# Mutational analysis of a minibinder against an RloB-like protein

## The starting interface

The starting design was a helical minibinder of 64 residues, modelled with its second and third helices and their connecting loop resting against an RloB-like protein from Alphaproteobacteria.

Target sequence: MSRQKRKVVPQRRRIFVGCEGESEQGYVALLTRLAETQRLAVHLDAVLLQPGGGDPSSLVDLAIKRAGEREKRHGAFEGRFILLDDDKLGISPDRDARITPAANKAGLGLIWQHTCHEALLLRHLEGCAQRRPGSTALAMTALSQAWPGYRKGMPAARLAERIDHGAIARAAAVEAALAGLLTTIGFIEPA

Starting binder sequence: MTLREALKKYHEEAPNGASFKDFEAEIERVLKENPGPSLEELIALEKLHNAVKEEFERAKRRRR

This is the structural model for those sequences.
């Protein structure tokens, strides 16, 4: 009996989070770590969207495909989300127009990062909630100045040195795009 | 080139047809040439970048 149960894992609500890169995966792993300290029974499946076209429409299509594949193997997700940089919007308006309809049809919550992941991370830091670097170069410069130990792709344990529950609350106050995910995890109440 | 010189150059070159991509490349070059900007300088550059983006968006709307 006990040999068949090497590890008893409580039933957890499964949440899909599409990630363009390892940095987003690390952030999602950090959210899992923080959820565990609050004893929230969730599993965030941080799925790397590579190789992808790199544009938002292609990433959405890939996220839908990956979520479907994982549901067939591991069961239904209670929520599906994708982290997207918005710096490539406007380049292909016809492709951009397909994003919202495709996401809505698939029940995929769009989390737009203005304008990139590092800018989102920056707004988690005390004193930085109003910062809006508009490019990856500016965002990396600003984040590195505010967080000298930051490295792309940092693991959750290192991110946790600066991003705690208070930082999540701070970010939630200025990042409406995170509201769906944070509500689904249980970090904030529904509006 | 300094951040003040970059701000002045933007005023002279916008709206001369330069693309927003060319402006972003210029900002990246300025950051390389001025490593370790002060917080005040960096915030000013963030505001400049956002203002230039808005000007390009407005210029596009006027042509439609």
């Amino acid at each position: 009996m006990s040999r068949q149960k090497r590890k008893v894992v409580p039933q957890r609500r499964r949440i899909f989070v599409g990630c363009e890169g390892e940095s987003e995966q690390g952030y999602v792993a950090l959210l899992t770590r923080l959820a565990e300290t609050q004893r929230l029974a969730v599993h965030l499946d941080a799925v790397l969207l590579q190789p992808g076209g790199g544009d938002p429409s292609s990433l959405v299509d890939l996220a839908i495909k990956r979520a479907g594949e994982r549901e067939k193997r591991h069961g239904a997700f209670e929520g599906r989300f994708i982290l997207l940089d918005d710096d490539k919007l406007g380049i292909s308006p016809d492709r951009d127009a397909r994003i919202t309809p495709a996401a809505n049809k698939a029940g995929l919550g769009l989390i737009w990062q203005h304008t990139c992941h590092e800018a989102l991370l920056l707004r988690h830091l005390e004193g930085c909630a109003q910062r809006r670097p508009g490019s990856t170069a500016l965002a990396m410069t600003a984040l590195s100045q505010a967080w000298p130990g930051y490295r792309k792709g940092m693991p959750a344990a290192r991110l946790a040195e600066r991003i705690d529950h208070g930082a999540i609350a701070r970010a939630a106050a200025v990042e409406a795009a995170l509201a769906g995910l944070l509500t689904t995890i249980g970090f904030i109440e529904p509006a | 080139m300094t951040l003040r010189e970059a701000l002045k150059k933007y005023h002279e070159e916008a709206p001369n047809g330069a693309s927003f991509k060319d402006f972003e490349a210029e900002i990246e070059r300025v950051l390389k040439e001025n490593p370790g900007p002060s917080l005040e300088e960096l915030i000013a550059l963030e505001k400049l970048h956002n203002a230039v983006k808005e000007e390009f968006e407005r210029a596009k709307r006027r042509r439609r």

The binder's Ile27, Leu31, Leu45 and His49 gathered around Leu138, on a short target helix. Along that helix, binder Glu28, Pro37 and Leu42 covered Ala137, Thr141 and Ala142, while Ile43, Glu46 and Asn50 met the preceding target loop, from Arg131 to Pro133.

All structures were computed, and every gain, loss or preservation of binding was a prediction rather than a measurement. Each variant was built on and compared with the reference, the best design up to that point. Mutated positions always belong to the binder, and residues numbered above 64 to the target.

## Helices 2 and 3 and their connecting loop

The first variant changed leucine 31 to phenylalanine and leucine 42 to isoleucine. Leu31 had rested on Ala137 and Leu138, and Leu42 on Thr141 and Ala142. This variant was predicted to engage the target far less strongly than the starting design did. No reliable binding arrangement emerged. Either an aromatic ring or a branch near the backbone could have disturbed the fit.

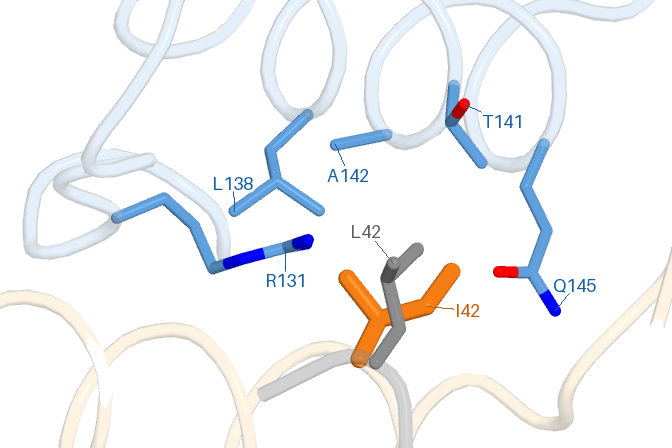
Leucine 42 to isoleucine near Arg131, Leu138, Thr141, Ala142 and Gln145, with the old side chain gray, the new one orange and target residues blue. In every panel, a dashed line is a polar contact in that particular model; the text counts only contacts that most of the models share.

Glutamate 24 to aspartate was paired with leucine 39 to proline. Glu24 had only grazed Gly134 and Ser135, and Leu39 had brushed Arg131 and Gln145. In predicted binding, the pair was neither a gain nor a loss, and the reference stayed. Asp24 still grazed Ser135, Pro39 settled against Gln145, and Glu46 added contacts with Arg131 and Arg132. Both mutated positions seemed peripheral, and proline is often tolerated near the start of a helix.

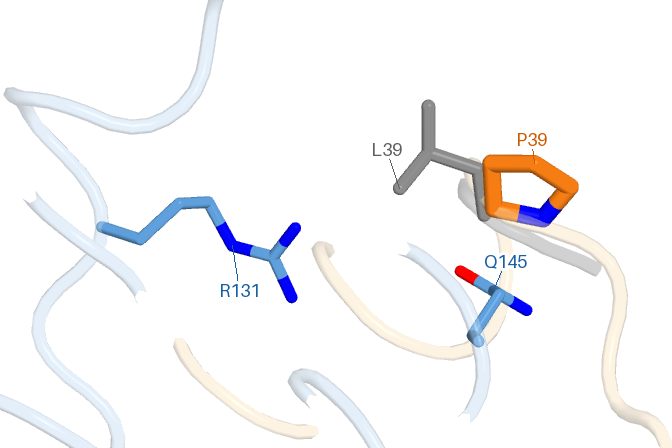
Leucine 39 to proline, with target Arg131 and Gln145.

Leucine 39 to alanine came with isoleucine 43 to valine, shortening both the marginal Leu39 and a side chain lying against Arg131. The result was likely a wash and was not retained. Val43 still reached Arg131, suggesting that a smaller side chain sufficed. New contacts from Leu31 and Glu46 may have offset the loss of a backbone hydrogen bond between Pro37 and Gln145.

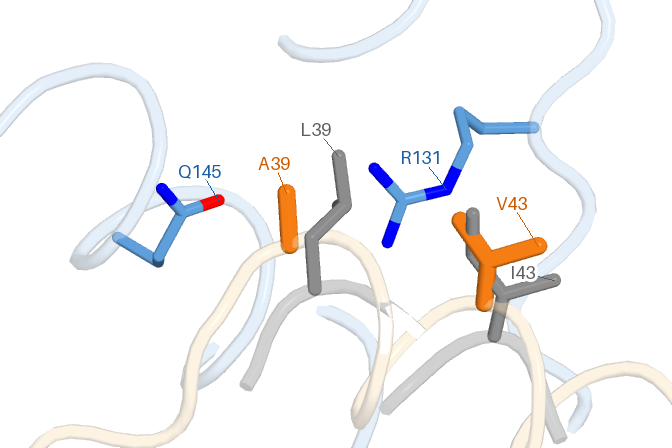
Isoleucine 43 to valine and leucine 39 to alanine, with target Arg131 and Gln145.

The next variant changed glutamate 28 to lysine and proline 37 to phenylalanine. Glu28 had touched Ala137, while Pro37 had leaned on Thr141 and bonded to Gln145. Modelled binding was much weaker than for the reference. Lys28 made no lasting target contact, and Phe37 kept the backbone bond but left Thr141. Either the charge reversal or the bulky ring could have been responsible.

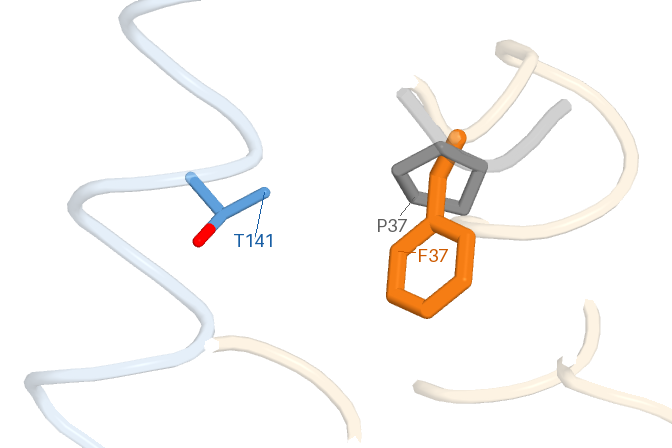
Proline 37 to phenylalanine, with target Thr141.

## The Leu138 patch and the Arg131 loop

Isoleucine 27 to leucine was combined with glutamate 46 to aspartate. Ile27 had contacted Leu138, and Glu46 had formed a salt bridge with Arg131 while lying against Pro133. The prediction was a large step backward, without a dependable model of the complex. Aspartate keeps the charge but is one methylene shorter, so it may have fallen short of Arg131, although Leu27 could also have contributed.

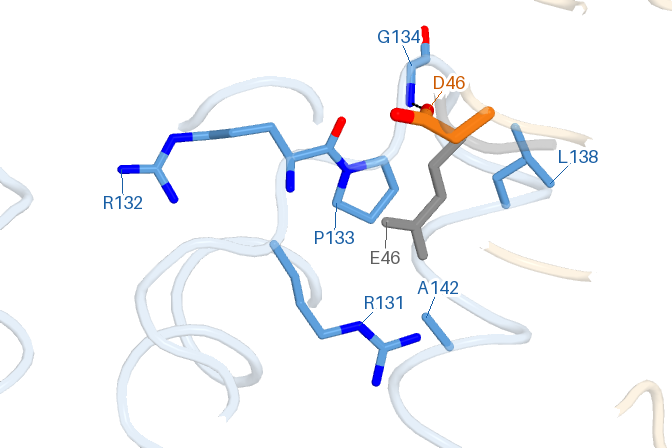
Glutamate 46 to aspartate, with target Arg131, Arg132, Pro133, Gly134, Leu138 and Ala142.

Leucine 42 to isoleucine returned, now with isoleucine 43 to glutamate. The original residues had covered Thr141 and Ala142, and Arg131, respectively. This pair likely made little difference to binding, and the reference stood. Both replacements preserved those contacts, though Glu43 gained no salt bridge and Pro37 lost its bond to Gln145. The tolerance of Ile42 pointed to Phe31 as the probable problem in the first variant.

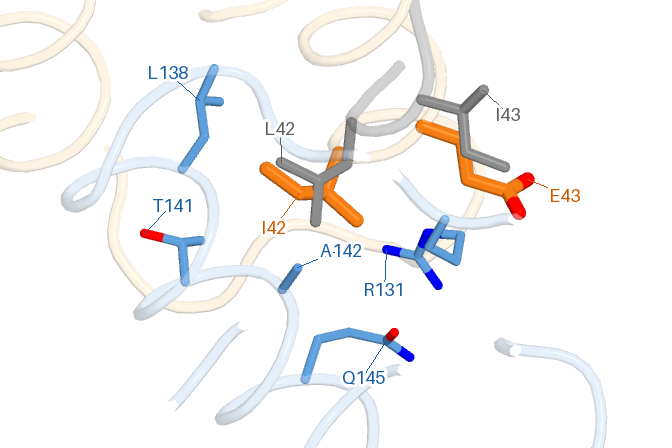
Leucine 42 to isoleucine and isoleucine 43 to glutamate, with target Arg131, Leu138, Thr141, Ala142 and Gln145.

Leucine 31 to phenylalanine was then paired with leucine 45 to glutamine. Both leucines had touched Leu138, and Leu31 also Ala137. The variant was expected to hold the target far less strongly than the reference did, and its placement was uncertain. This reinforced the suspicion of Phe31, though a polar amide at position 45 could also have spoiled the hydrophobic patch.

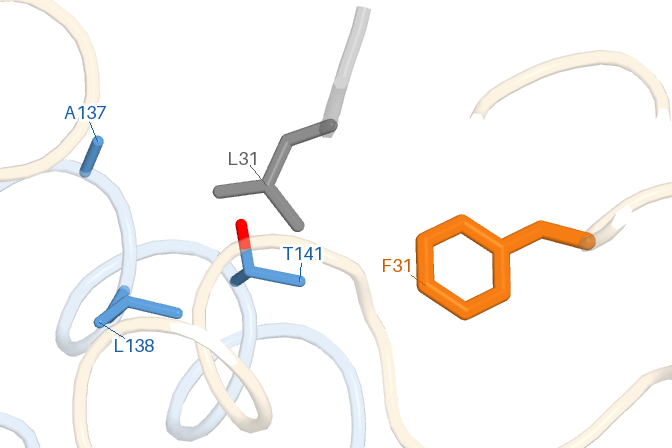
Leucine 31 to phenylalanine, overlaid on the reference pose, with target Ala137, Leu138 and Thr141.

Another variant changed leucine 31 to valine and isoleucine 43 to methionine, at the contacts with Ala137 and Leu138, and with Arg131, respectively. Computed binding took a large step backward. Met43 stayed against Arg131, but Val31 lost both of leucine's partners and touched Thr141 instead. Since position 43 had accepted other side chains, valine was the likelier cause. Position 31 appeared to need leucine's particular reach and shape.

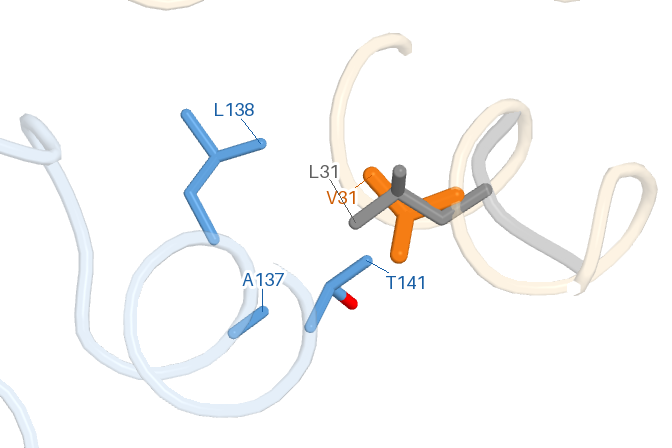
Leucine 31 to valine, with target Ala137, Leu138 and Thr141.

Leucine 45 to lysine and glutamate 46 to serine altered a neighbour of Leu138 and the salt-bridge partner of Arg131. Together they were likely a severe setback, and no trustworthy complex was obtained. Lysine would bring charge to a nonpolar patch, and serine cannot form a salt bridge; either might have explained the result.

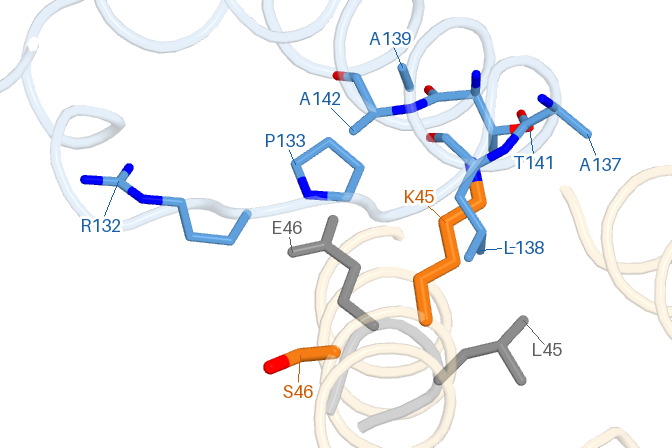
Glutamate 46 to serine and leucine 45 to lysine, overlaid on the reference pose, with target Arg132, Pro133, Ala137, Leu138, Ala139, Thr141 and Ala142.

## The rim of the interface

Isoleucine 27 to glutamate accompanied leucine 39 to threonine. Ile27 had lain against Leu138, whereas Leu39 had only skimmed Arg131 and Gln145. The variant was predicted to bind about as strongly as the reference, which was kept. Glu27 retained Leu138 and hydrogen-bonded to Ser135, Thr39 bonded to Gln145, and His49 bonded to the Gly134 backbone. Such bonds may merely have replaced bonds to water, bringing little net benefit.

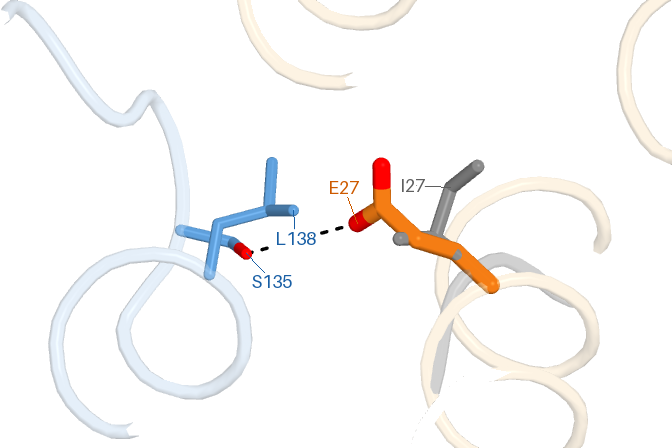
Isoleucine 27 to glutamate, with target Ser135 and Leu138.

Aspartate 22 to glutamate was combined with proline 37 to isoleucine. Asp22 had no persistent target contact, while Pro37 had touched Thr141 and bonded to Gln145. In predicted binding this was an improvement, and the variant became the reference. Glu22 stayed off the target, and Ile37 kept the backbone bond without packing against Thr141. Leu31 now reached Thr141, and Lys53 bonded to the Gly134 backbone. Replacing proline may have let the binder settle differently, or glutamate may have stabilised helix 2.

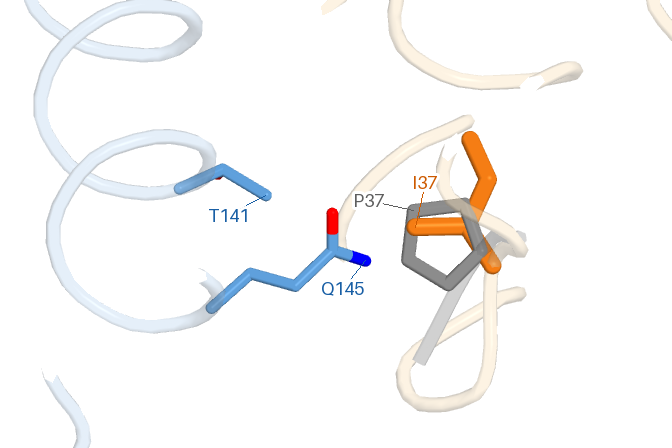
Proline 37 to isoleucine, with target Thr141 and Gln145.

Asparagine 50 to lysine came with lysine 60 to tyrosine. Asn50 had hydrogen-bonded to the Arg132 backbone, and Lys60 had no steady partner on the target. The pair was likely a setback and was discarded. Neither new residue engaged the target. His49 gained contact with Ser135, but Ile43 left Arg131 and Lys53 lost its bond to Gly134. The short amide of Asn50 had probably helped anchor this end of the interface.

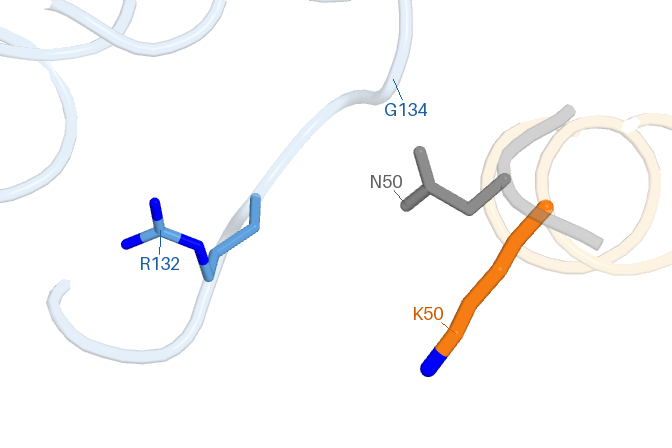
Asparagine 50 to lysine, with target Arg132 and Gly134.

Isoleucine 27 to valine, at the contact with Leu138, was paired with lysine 47 to alanine, which had no lasting target contact. This variant was predicted to engage the target more strongly than the reference did, and replaced it. Val27 still met Leu138 and Ala47 remained uninvolved, so the contacts did not explain the gain. Valine may have fitted more comfortably, or alanine may have favoured the helix while removing positive charge near the target's arginines.

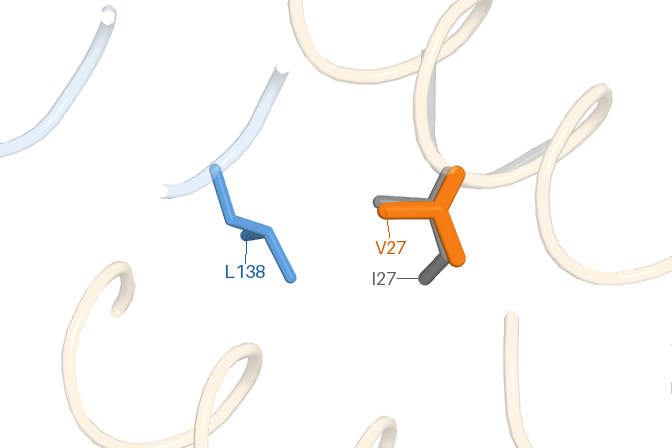
Isoleucine 27 to valine, with target Leu138.

## The loop and the start of helix 3

Isoleucine 37 to proline, a reversion, was combined with leucine 39 to proline. Ile37 had bonded through its backbone to Gln145, and Leu39 had grazed Arg131 and Gln145. Modelled binding fell far below that of the reference. The contacts gave little explanation: the backbone bond survived, Pro39 rested on Gln145, and Leu45 regained contact with Leu138. Because the same two prolines had been tolerated together earlier, the drop may have reflected losing a benefit of Ile37, though this was not isolated.

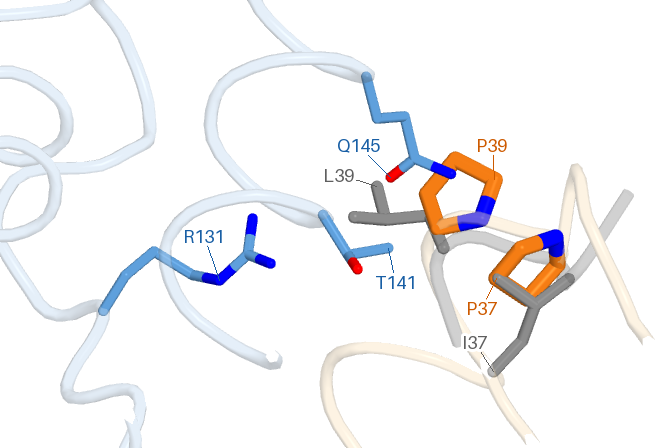
Isoleucine 37 to proline and leucine 39 to proline, with target Arg131, Thr141 and Gln145.

Leucine 39 to proline was also paired with isoleucine 43 to leucine. Leu39 had lightly touched Arg131 and Gln145, and Ile43 had lain against Arg131. This was likely a setback and was not adopted. Pro39 only brushed Gln145, Leu43 kept Arg131, and both Leu45 and Glu46 gained contacts, so the loss had no obvious source. Pro39 may have suited this reference less well than the starting design.

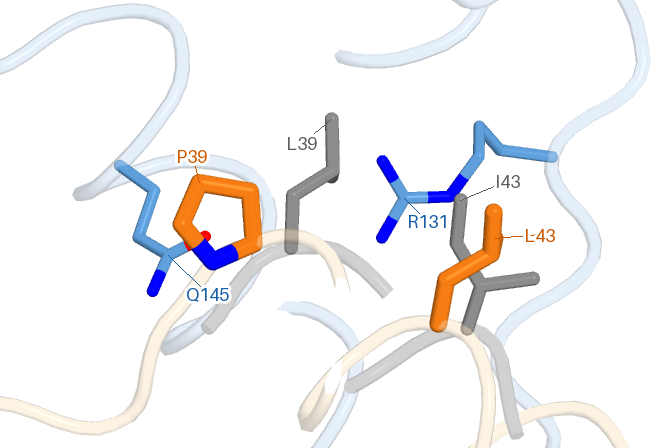
Isoleucine 43 to leucine and leucine 39 to proline, with target Arg131 and Gln145.

## What the target asked of a binder

The best design overall carried aspartate 22 to glutamate, isoleucine 27 to valine, proline 37 to isoleucine and lysine 47 to alanine. Its interface was modelled with confidence, and it was predicted to bind far better than the starting design.

Final binder sequence: MTLREALKKYHEEAPNGASFKEFEAEVERVLKENPGISLEELIALEALHNAVKEEFERAKRRRR

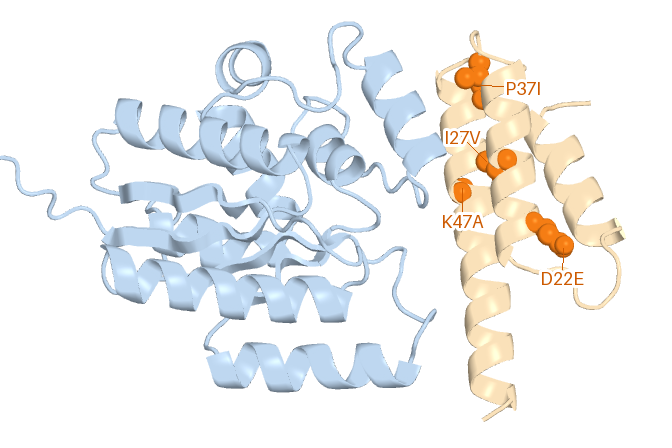
The final complex, with the target pale blue, the binder pale orange and side chains differing from the start shown as orange spheres.

The predictions favoured a close-fitting cover for the target helix: Leu31 on Ala137 and Leu138, Val27 and His49 around Leu138, Glu28 beside Ala137, and leucine or isoleucine at position 42 over Thr141 and Ala142. Along the target loop, they favoured the long acidic Glu46 for Arg131 and the short amide of Asn50 for the Arg132 backbone. Ile37, bonded through its backbone to Gln145, belonged to the preferred combination, as did Glu22 and Ala47 outside the interface. Positions 39 and 43 were comparatively permissive, although extra hydrogen bonds at the rim brought no predicted gain.

Because every mutation was tested in a pair, individual blame remained an inference. The predictions nevertheless argued against resizing Leu31, shortening Glu46, placing polar or charged residues at position 45, and introducing Lys28, Phe37, Lys50 or, in the improved design, Pro39.